The target was small ribosomal subunit protein uS10 from Lachnoclostridium phytofermentans: MANQVMRITLKAYDHHLIDASAGKIIETVKKTGSKVSGPVPLPTKKEIVTVLRAVHKYKDSREQFEQRTHKRLIDIIAPTQKTVDALSRLEMPAGVYIDIKMKAK

The starting design was a 93-residue minibinder: GSDEEAEASIEKLLELAQEFVEGEEADEGGDVSASRRRMRRKILRALLMFAWEVASSTSRAKQLELKEEEVEDFIQRGDFAALLARLQAFLAQ

Predicted starting complex, target first:
């Protein structure tokens, strides 16, 4: 029982949004008395998007945009019923993707 | 030993999941936001999938008669109550 860990992975394009969301989760878990590890920043995924300027007479005009996916990892050690219930009541913004897994420590 | 520890872990995971299954039924007619509903489903999936994984690692795994693809099907349909009942039946044997 004490060897179970709930692992929460957060992903977002907006680093302000992901950090705020991670903080909210951690604060909520701490209030319920469970131990928490993180948030751990995971490597940011970069994606380059090239857009051609369709209506311009300058044939070689190109614009490149960098899109970054920020990732955060939070581990909750031996979550209690109170902790799980508190997490279930959280409102997460639409721009934050959340994945939850249980694992053995 | 190790089967006893595994089954104790399954029991705890199913107790946690039971509260969510019961709570979801009570909230069906309420003002529960889509965000909260999605969060509860993710929590339920995590609890039940891990409980199944632990059950599958025991010496009694054959008595479970529940393959990973069947578990995924229950989850995709959102039939968490049925999946929970199957795992509870395994534990009671």
């Amino acid at each position: 029982m004490a060897n179970q860990v709930m692992r929460i992975t957060l992903k977002a394009y907006d680093h302000h949004l992901i950090d705020a969301s991670a903080g909210k989760i951690i604060e909520t878990v701490k209030k319920t008395g469970s131990k928490v590890s993180g948030p751990v920043p995971l490597p940011t995924k970069k994606e380059i998007v090239t857009v051609l300027r369709a209506v311009h007479k300058y044939k070689d005009s190109r614009e490149q945009f960098e899109q970054r996916t920020h990732k955060r990892l939070i581990d909750i050690i031996a979550p209690t019923q109170k902790t799980v219930d508190a997490l279930s009541r959280l409102e997460m913004p639409a721009g934050v993707y959340i994945d939850i897994k249980m694992k053995a420590k | 030993g190790s089967d006893e520890e595994a089954e104790a872990s399954i029991e705890k995971l199913l107790e946690l999941a039971q509260e969510f299954v019961e709570g979801e039924e009570a909230d069906e007619g309420g003002d529960v936001s889509a965000s909260r509903r999605r969060m509860r489903r993710k929590i339920l999936r995590a609890l039940l999938m891990f409980a199944w994984e632990v059950a599958s690692s025991t010496s009694r795994a054959k008595q479970l008669e529940l393959k990973e693809e069947e578990v995924e099907d229950f989850i995709q349909r959102g039939d968490f109550a049925a999946l929970l009942a199957r795992l509870q039946a395994f534990l009671a044997q």

The site comprised a target helix carrying Q81, V84, D85, L87, S88 and R89, the following loop through E91 and M92, and a strand from Y97 to A104, with the target's N-terminus nearby. Binder helix 1 faced the N-terminus and the target helix, while binder helix 2 ran from the loop along the helix and strand. All structures and effects on binding described here were computed from models of the complex, and none was measured.

The first mutant, S to W at position 35 with R to Q at position 40, left predicted affinity about the same. In binder helix 2, W35 exchanged the serine's hydrogen bond to the target M92 backbone for one to L90 and lay against target E91, M92 and I98. Position 40 only grazed target S88 either way. Binder R36 lost its salt bridge to target E91, perhaps offsetting the added contact. The starting sequence remained the working design.

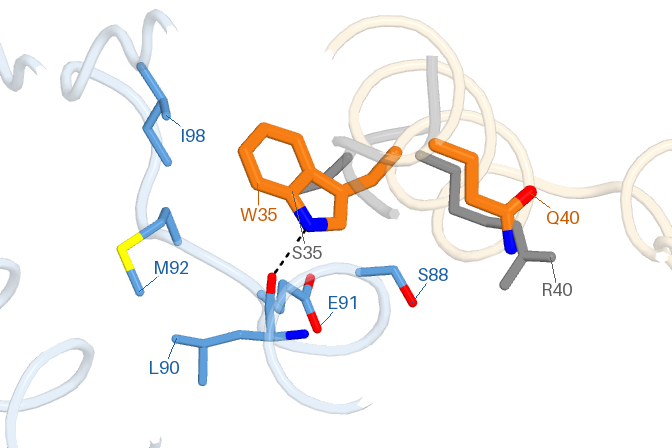
S to W at position 35 and R to Q at position 40, with old side chains in gray, new ones in orange, and target S88, L90, E91, M92 and I98 in blue. Throughout, dashed lines are the polar contacts of just the one model drawn; the text goes by what most predictions agree on, which may be fewer bonds.

A to I at position 8 gave a probable loss in predicted affinity and was not kept. The helix 1 alanine had brushed target M1, whereas isoleucine found no lasting partner. Binder K12, L13 and E19 lost their target contacts, which may have outweighed those gained by binder M39.

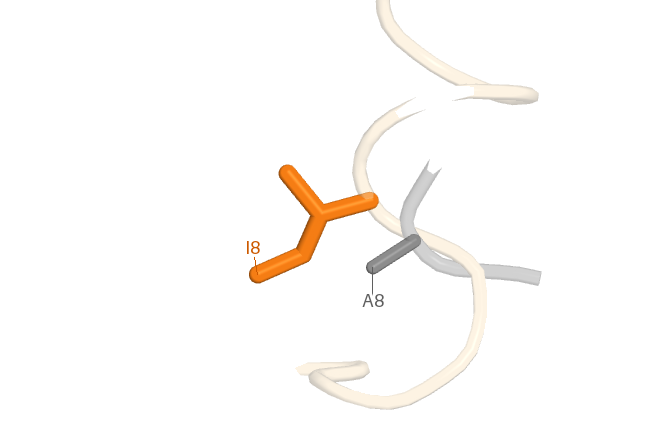
A to I at position 8, with no target residue near enough to be drawn.

The mutant pairing M to F at position 39 with F to Y at position 50 was predicted to bind worse. Binder F39 left target S88 for the hydrophobic group of L87, L90, M92, I98 and I100. Further along helix 2, Y50 retained target M102 and K103 and hydrogen-bonded to the A104 backbone. Although binder K42 lost side-chain contact with target I98, the contacts did not readily explain the result, and neither mutation could be blamed alone.

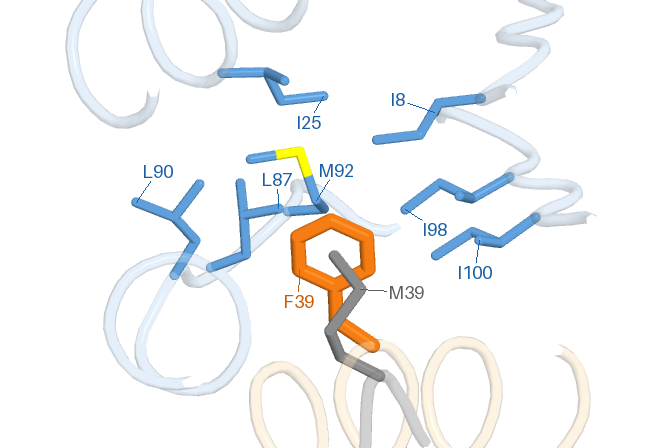
M to F at position 39, among target residues including L87, L90, M92, I98 and I100.

K to V at position 12 with F to E at position 50 was expected to hurt binding. Binder V12 gave up target M1 and only skimmed Q4. The phenylalanine had spanned target M102, K103 and A104, but glutamate reached only M102. A charged group was plausibly a poor substitute for a ring covering the strand, although the two mutations were not separated.

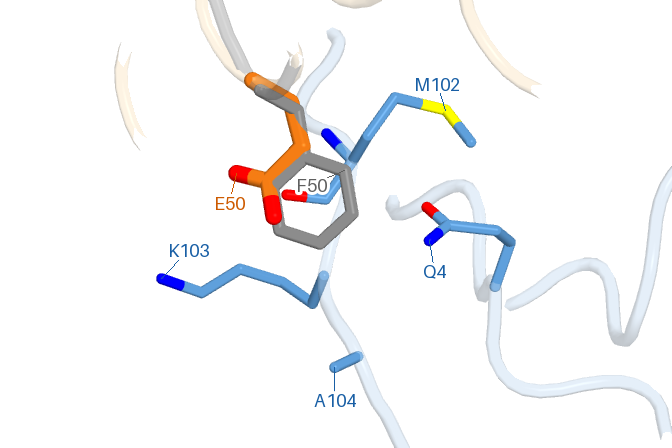
F to E at position 50, beside target Q4, M102, K103 and A104.

Predicted affinity was lower with A to Y at position 8 and A to W at position 46. Binder Y8 hydrogen-bonded to the backbone of target P79 and Q81. Binder A46 had rested against target I100 and K101, and tryptophan extended to Q4, V5, M6, P79 and M102 as well. The binder shifted, however, and its K12, L13 and E19 lost their contacts, suggesting that the added bulk could not fit the original arrangement.

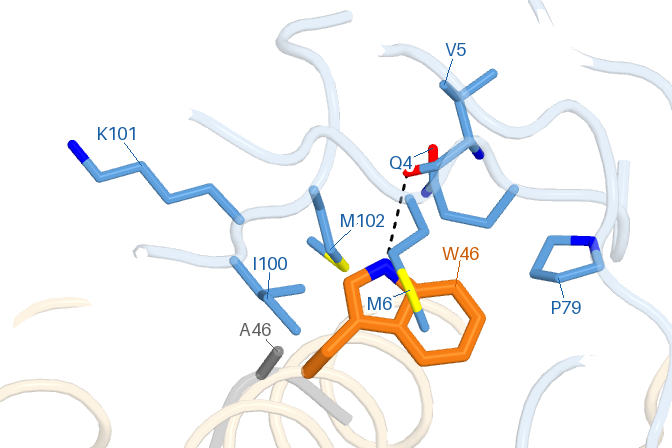
A to W at position 46, with target Q4, V5, M6, P79 and I100 to M102.

G to D at position 29 made no appreciable difference to predicted binding. Neither residue at this binder loop position held a contact with the target, consistent with the neutral result despite some rearranged contacts elsewhere. The working design was still the starting sequence.

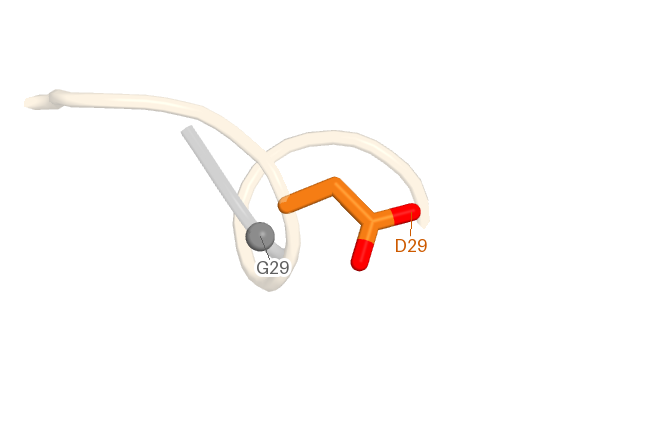
G to D at position 29, with no target residue within drawing range.

With F to Y at position 20, predicted affinity was essentially unchanged. The helix 1 ring stayed against target V84 and S88, and tyrosine added hydrogen bonds to target D85 and the V84 backbone. These may only have repaid the cost of removing water from the hydroxyl. The mutation was not retained.

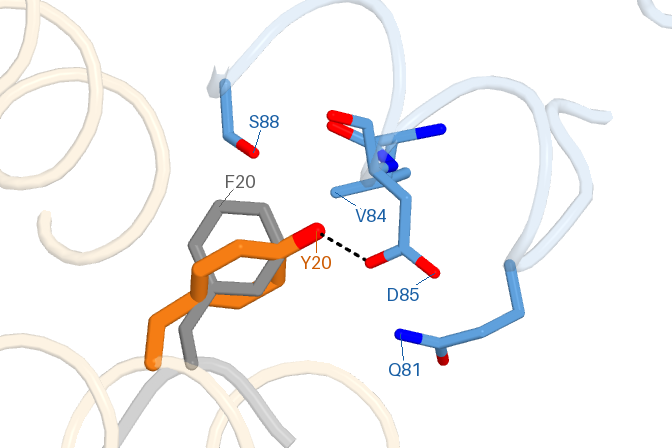
F to Y at position 20, facing target Q81, V84, D85 and S88.

F to L at position 50 was predicted to diminish binding. Leucine kept target M102 but lost K103 and A104, and the salt bridge between binder R36 and target E91 also disappeared. Since leucine, like glutamate earlier, covered less of the strand, hydrophobicity alone seemed insufficient without the reach of the ring.

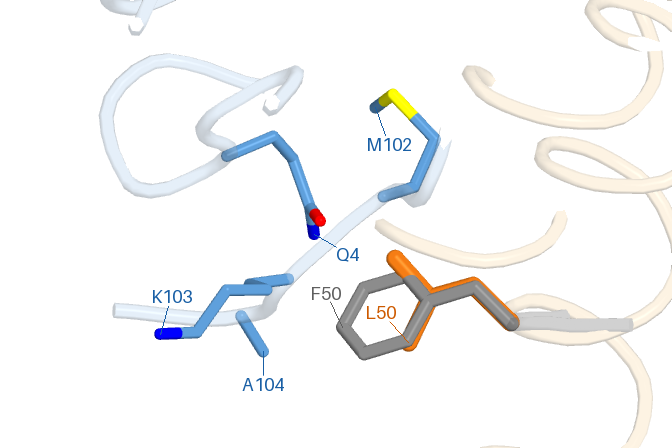
F to L at position 50, beside target Q4, M102, K103 and A104.

L to F at position 16 produced a predicted gain. The helix 1 leucine had contacted only target Q81, whereas phenylalanine also met M1, T80 and V84. Its broad face probably covered the start of the target helix more fully. This mutant became the working design.

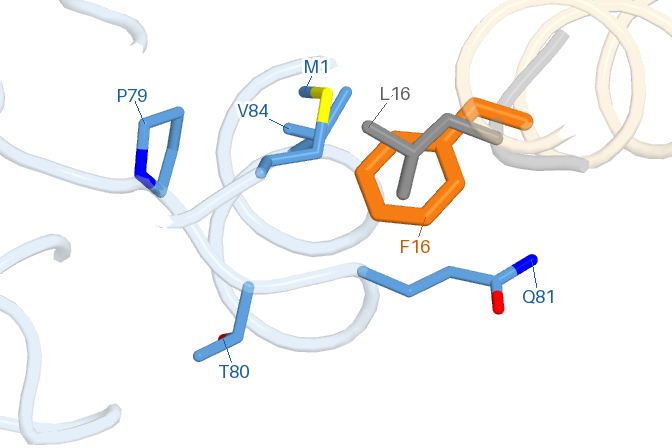
L to F at position 16, with target M1, P79, T80, Q81 and V84.

K to Q at position 12 with F to L at position 16 produced a predicted loss. Binder Q12 lacked the lysine's marginal contact with target M1, and L16 kept target Q81 and V84 but relinquished M1 and T80. Binder R36 also let go of target R89. The result fitted a benefit from the ring, though glutamine may have contributed, and F16 stayed.

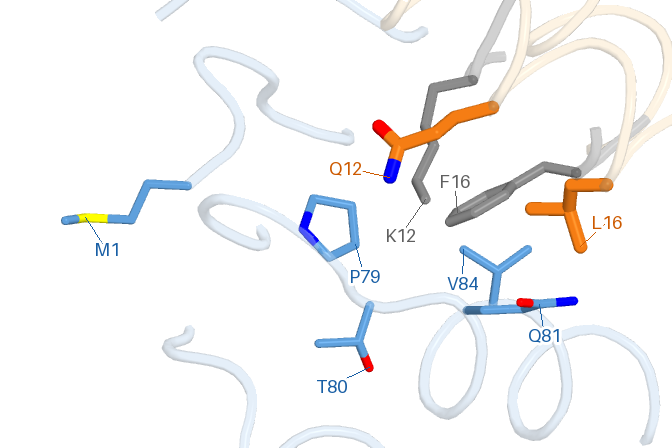
F to L at position 16 and K to Q at position 12, with target M1, P79, T80, Q81 and V84.

After R to D at position 36, the design was predicted to bind far worse. This helix 2 arginine had lain against target R89 and E91, hydrogen-bonding to the backbone of the former and forming a salt bridge with the latter. The mutant could not be placed reliably on the target, so its contacts were unknown. A short, negative side chain presumably forfeited those interactions and repelled target E91.

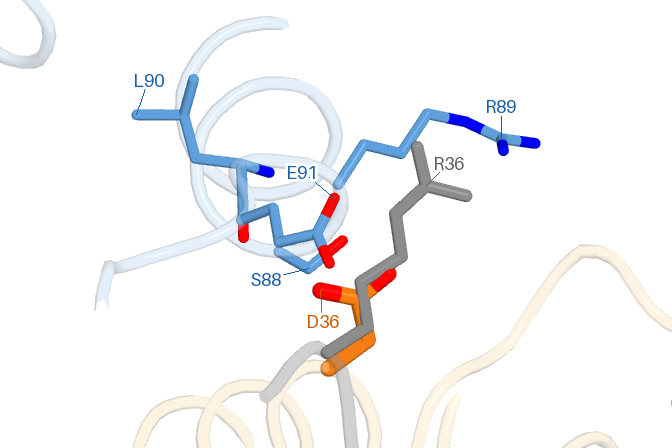
R to D at position 36, near target S88, R89, L90 and E91.

F to W at position 20 lowered predicted affinity. Tryptophan touched the same target residues, V84 and S88, while binder L13 lost target M1 and binder F16 lost target M1 and T80. The larger ring apparently disturbed its helix 1 neighbours without adding a partner of its own.

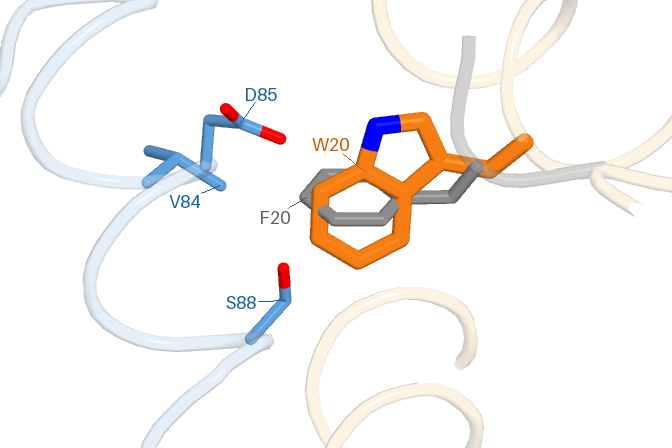
F to W at position 20, facing target V84, D85 and S88.

F to L at position 20 was predicted to boost binding. Leucine kept target V84 and gave up S88, but binder M39 now reached target L87 and I100, and binder L13 moved from target M1 to Q4. Some other contacts lapsed. With tyrosine neutral and tryptophan unfavorable, a smaller side chain may have let the helices settle more comfortably. L20 joined F16 in the working design.

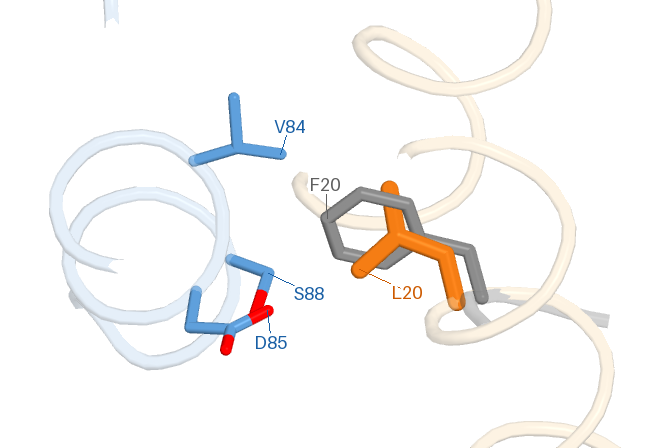
F to L at position 20, facing target V84, D85 and S88.

A to D at position 46 brought a large predicted loss. Aspartate stayed against target I100 and hydrogen-bonded to its backbone, but lost K101 and put a negative charge near target D99. Binder S35 and R36 also lost their hydrogen bonds to the target backbone. Repulsion and the cost of burying a carboxylate were likely causes, and alanine was retained.

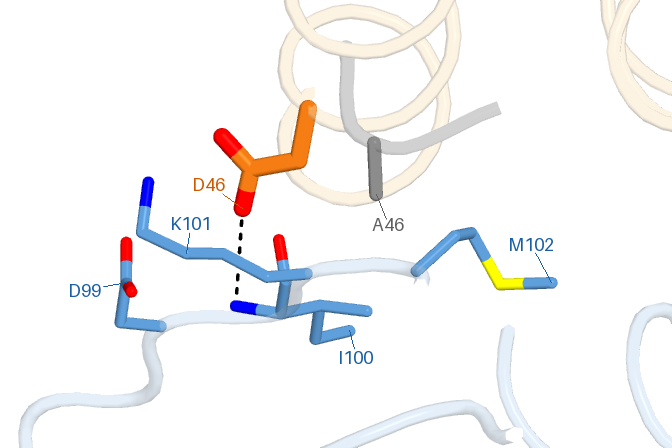
A to D at position 46, alongside target D99, I100, K101 and M102.

Combining F to L at position 16 with I to L at position 75 left predicted binding about level. Binder L16 held target Q81 and V84 but lost P79 and T80, while position 75, in helix 3, had no persistent target contact in either form. New contacts from binder S9, L13 and R40 may have compensated, so the ring's advantage seemed to depend on the surrounding sequence. The working design was unchanged.

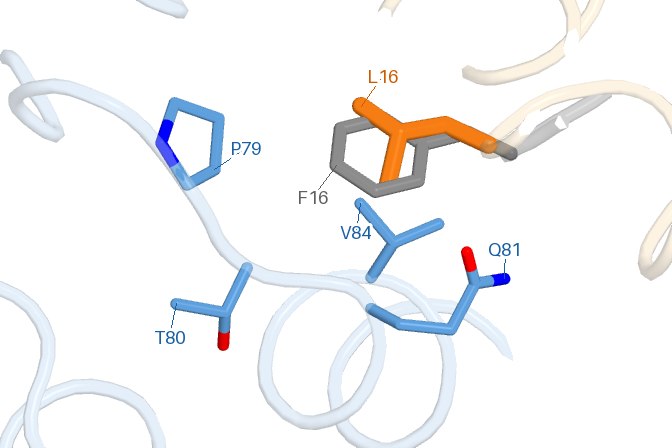
F to L at position 16, with target P79, T80, Q81 and V84.

Predicted affinity was slightly higher with F to W at position 16 and E to R at position 19. Tryptophan covered target P79, T80, Q81 and V84, as phenylalanine had. Binder E19 had sat near the like charge of target D85, whereas arginine formed a salt bridge with it and kept the contact with target Q81. The charge reversal offered a plausible explanation, but its effect was not isolated. Both mutations were carried forward.

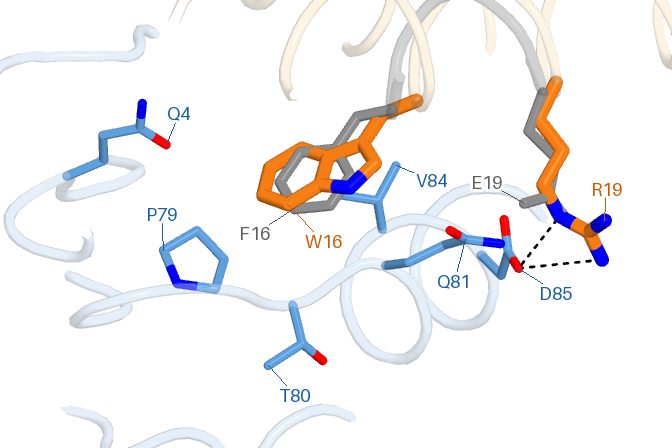
F to W at position 16 and E to R at position 19, with target Q4, P79, T80, Q81, V84 and D85.

The best design overall carried W16, R19 and L20, had a confidently modelled interface, and was predicted to bind far better than the start: GSDEEAEASIEKLLEWAQRLVEGEEADEGGDVSASRRRMRRKILRALLMFAWEVASSTSRAKQLELKEEEVEDFIQRGDFAALLARLQAFLAQ

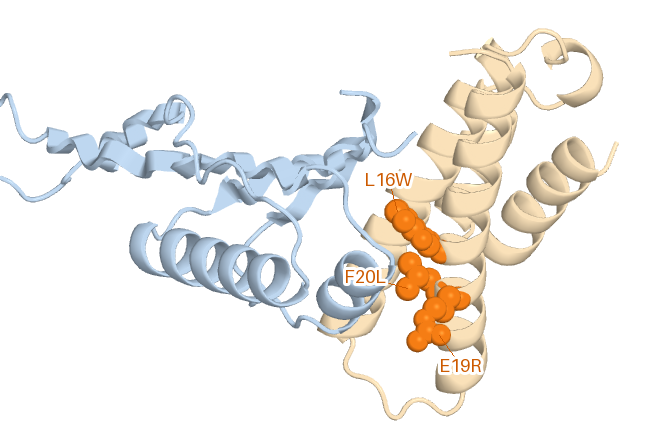
The whole final complex, with the target in pale blue, the binder in pale orange and side chains differing from the start as orange spheres.

Taken together, the predictions favored a binder whose helix 1 presented an aromatic side chain at position 16 to target P79, T80, Q81 and V84, although leucine sufficed in one background. At position 20 they preferred leucine to the aromatic rings against target V84, and at position 19, more tentatively, a positive charge opposite target D85. On helix 2 they favored arginine at position 36 for target R89 and E91, a small uncharged residue at position 46 against the strand, and phenylalanine at position 50 across target M102 to A104. Binder M39, I43 and L47 supplied further hydrophobic contact, and binder S33, S35 and K42 supplied hydrogen bonds, though none of these was varied alone.

The predictions disfavored acidic residues at binder positions 36 and 46, near target E91 and D99, as well as tryptophan at position 20 and leucine at position 50. Larger rings at positions 39 and 46, and glutamate or tyrosine at position 50, appeared only in paired mutants with predicted losses. Added contacts often brought no predicted gain, and matching each side chain's size and charge to the facing surface appeared to matter more.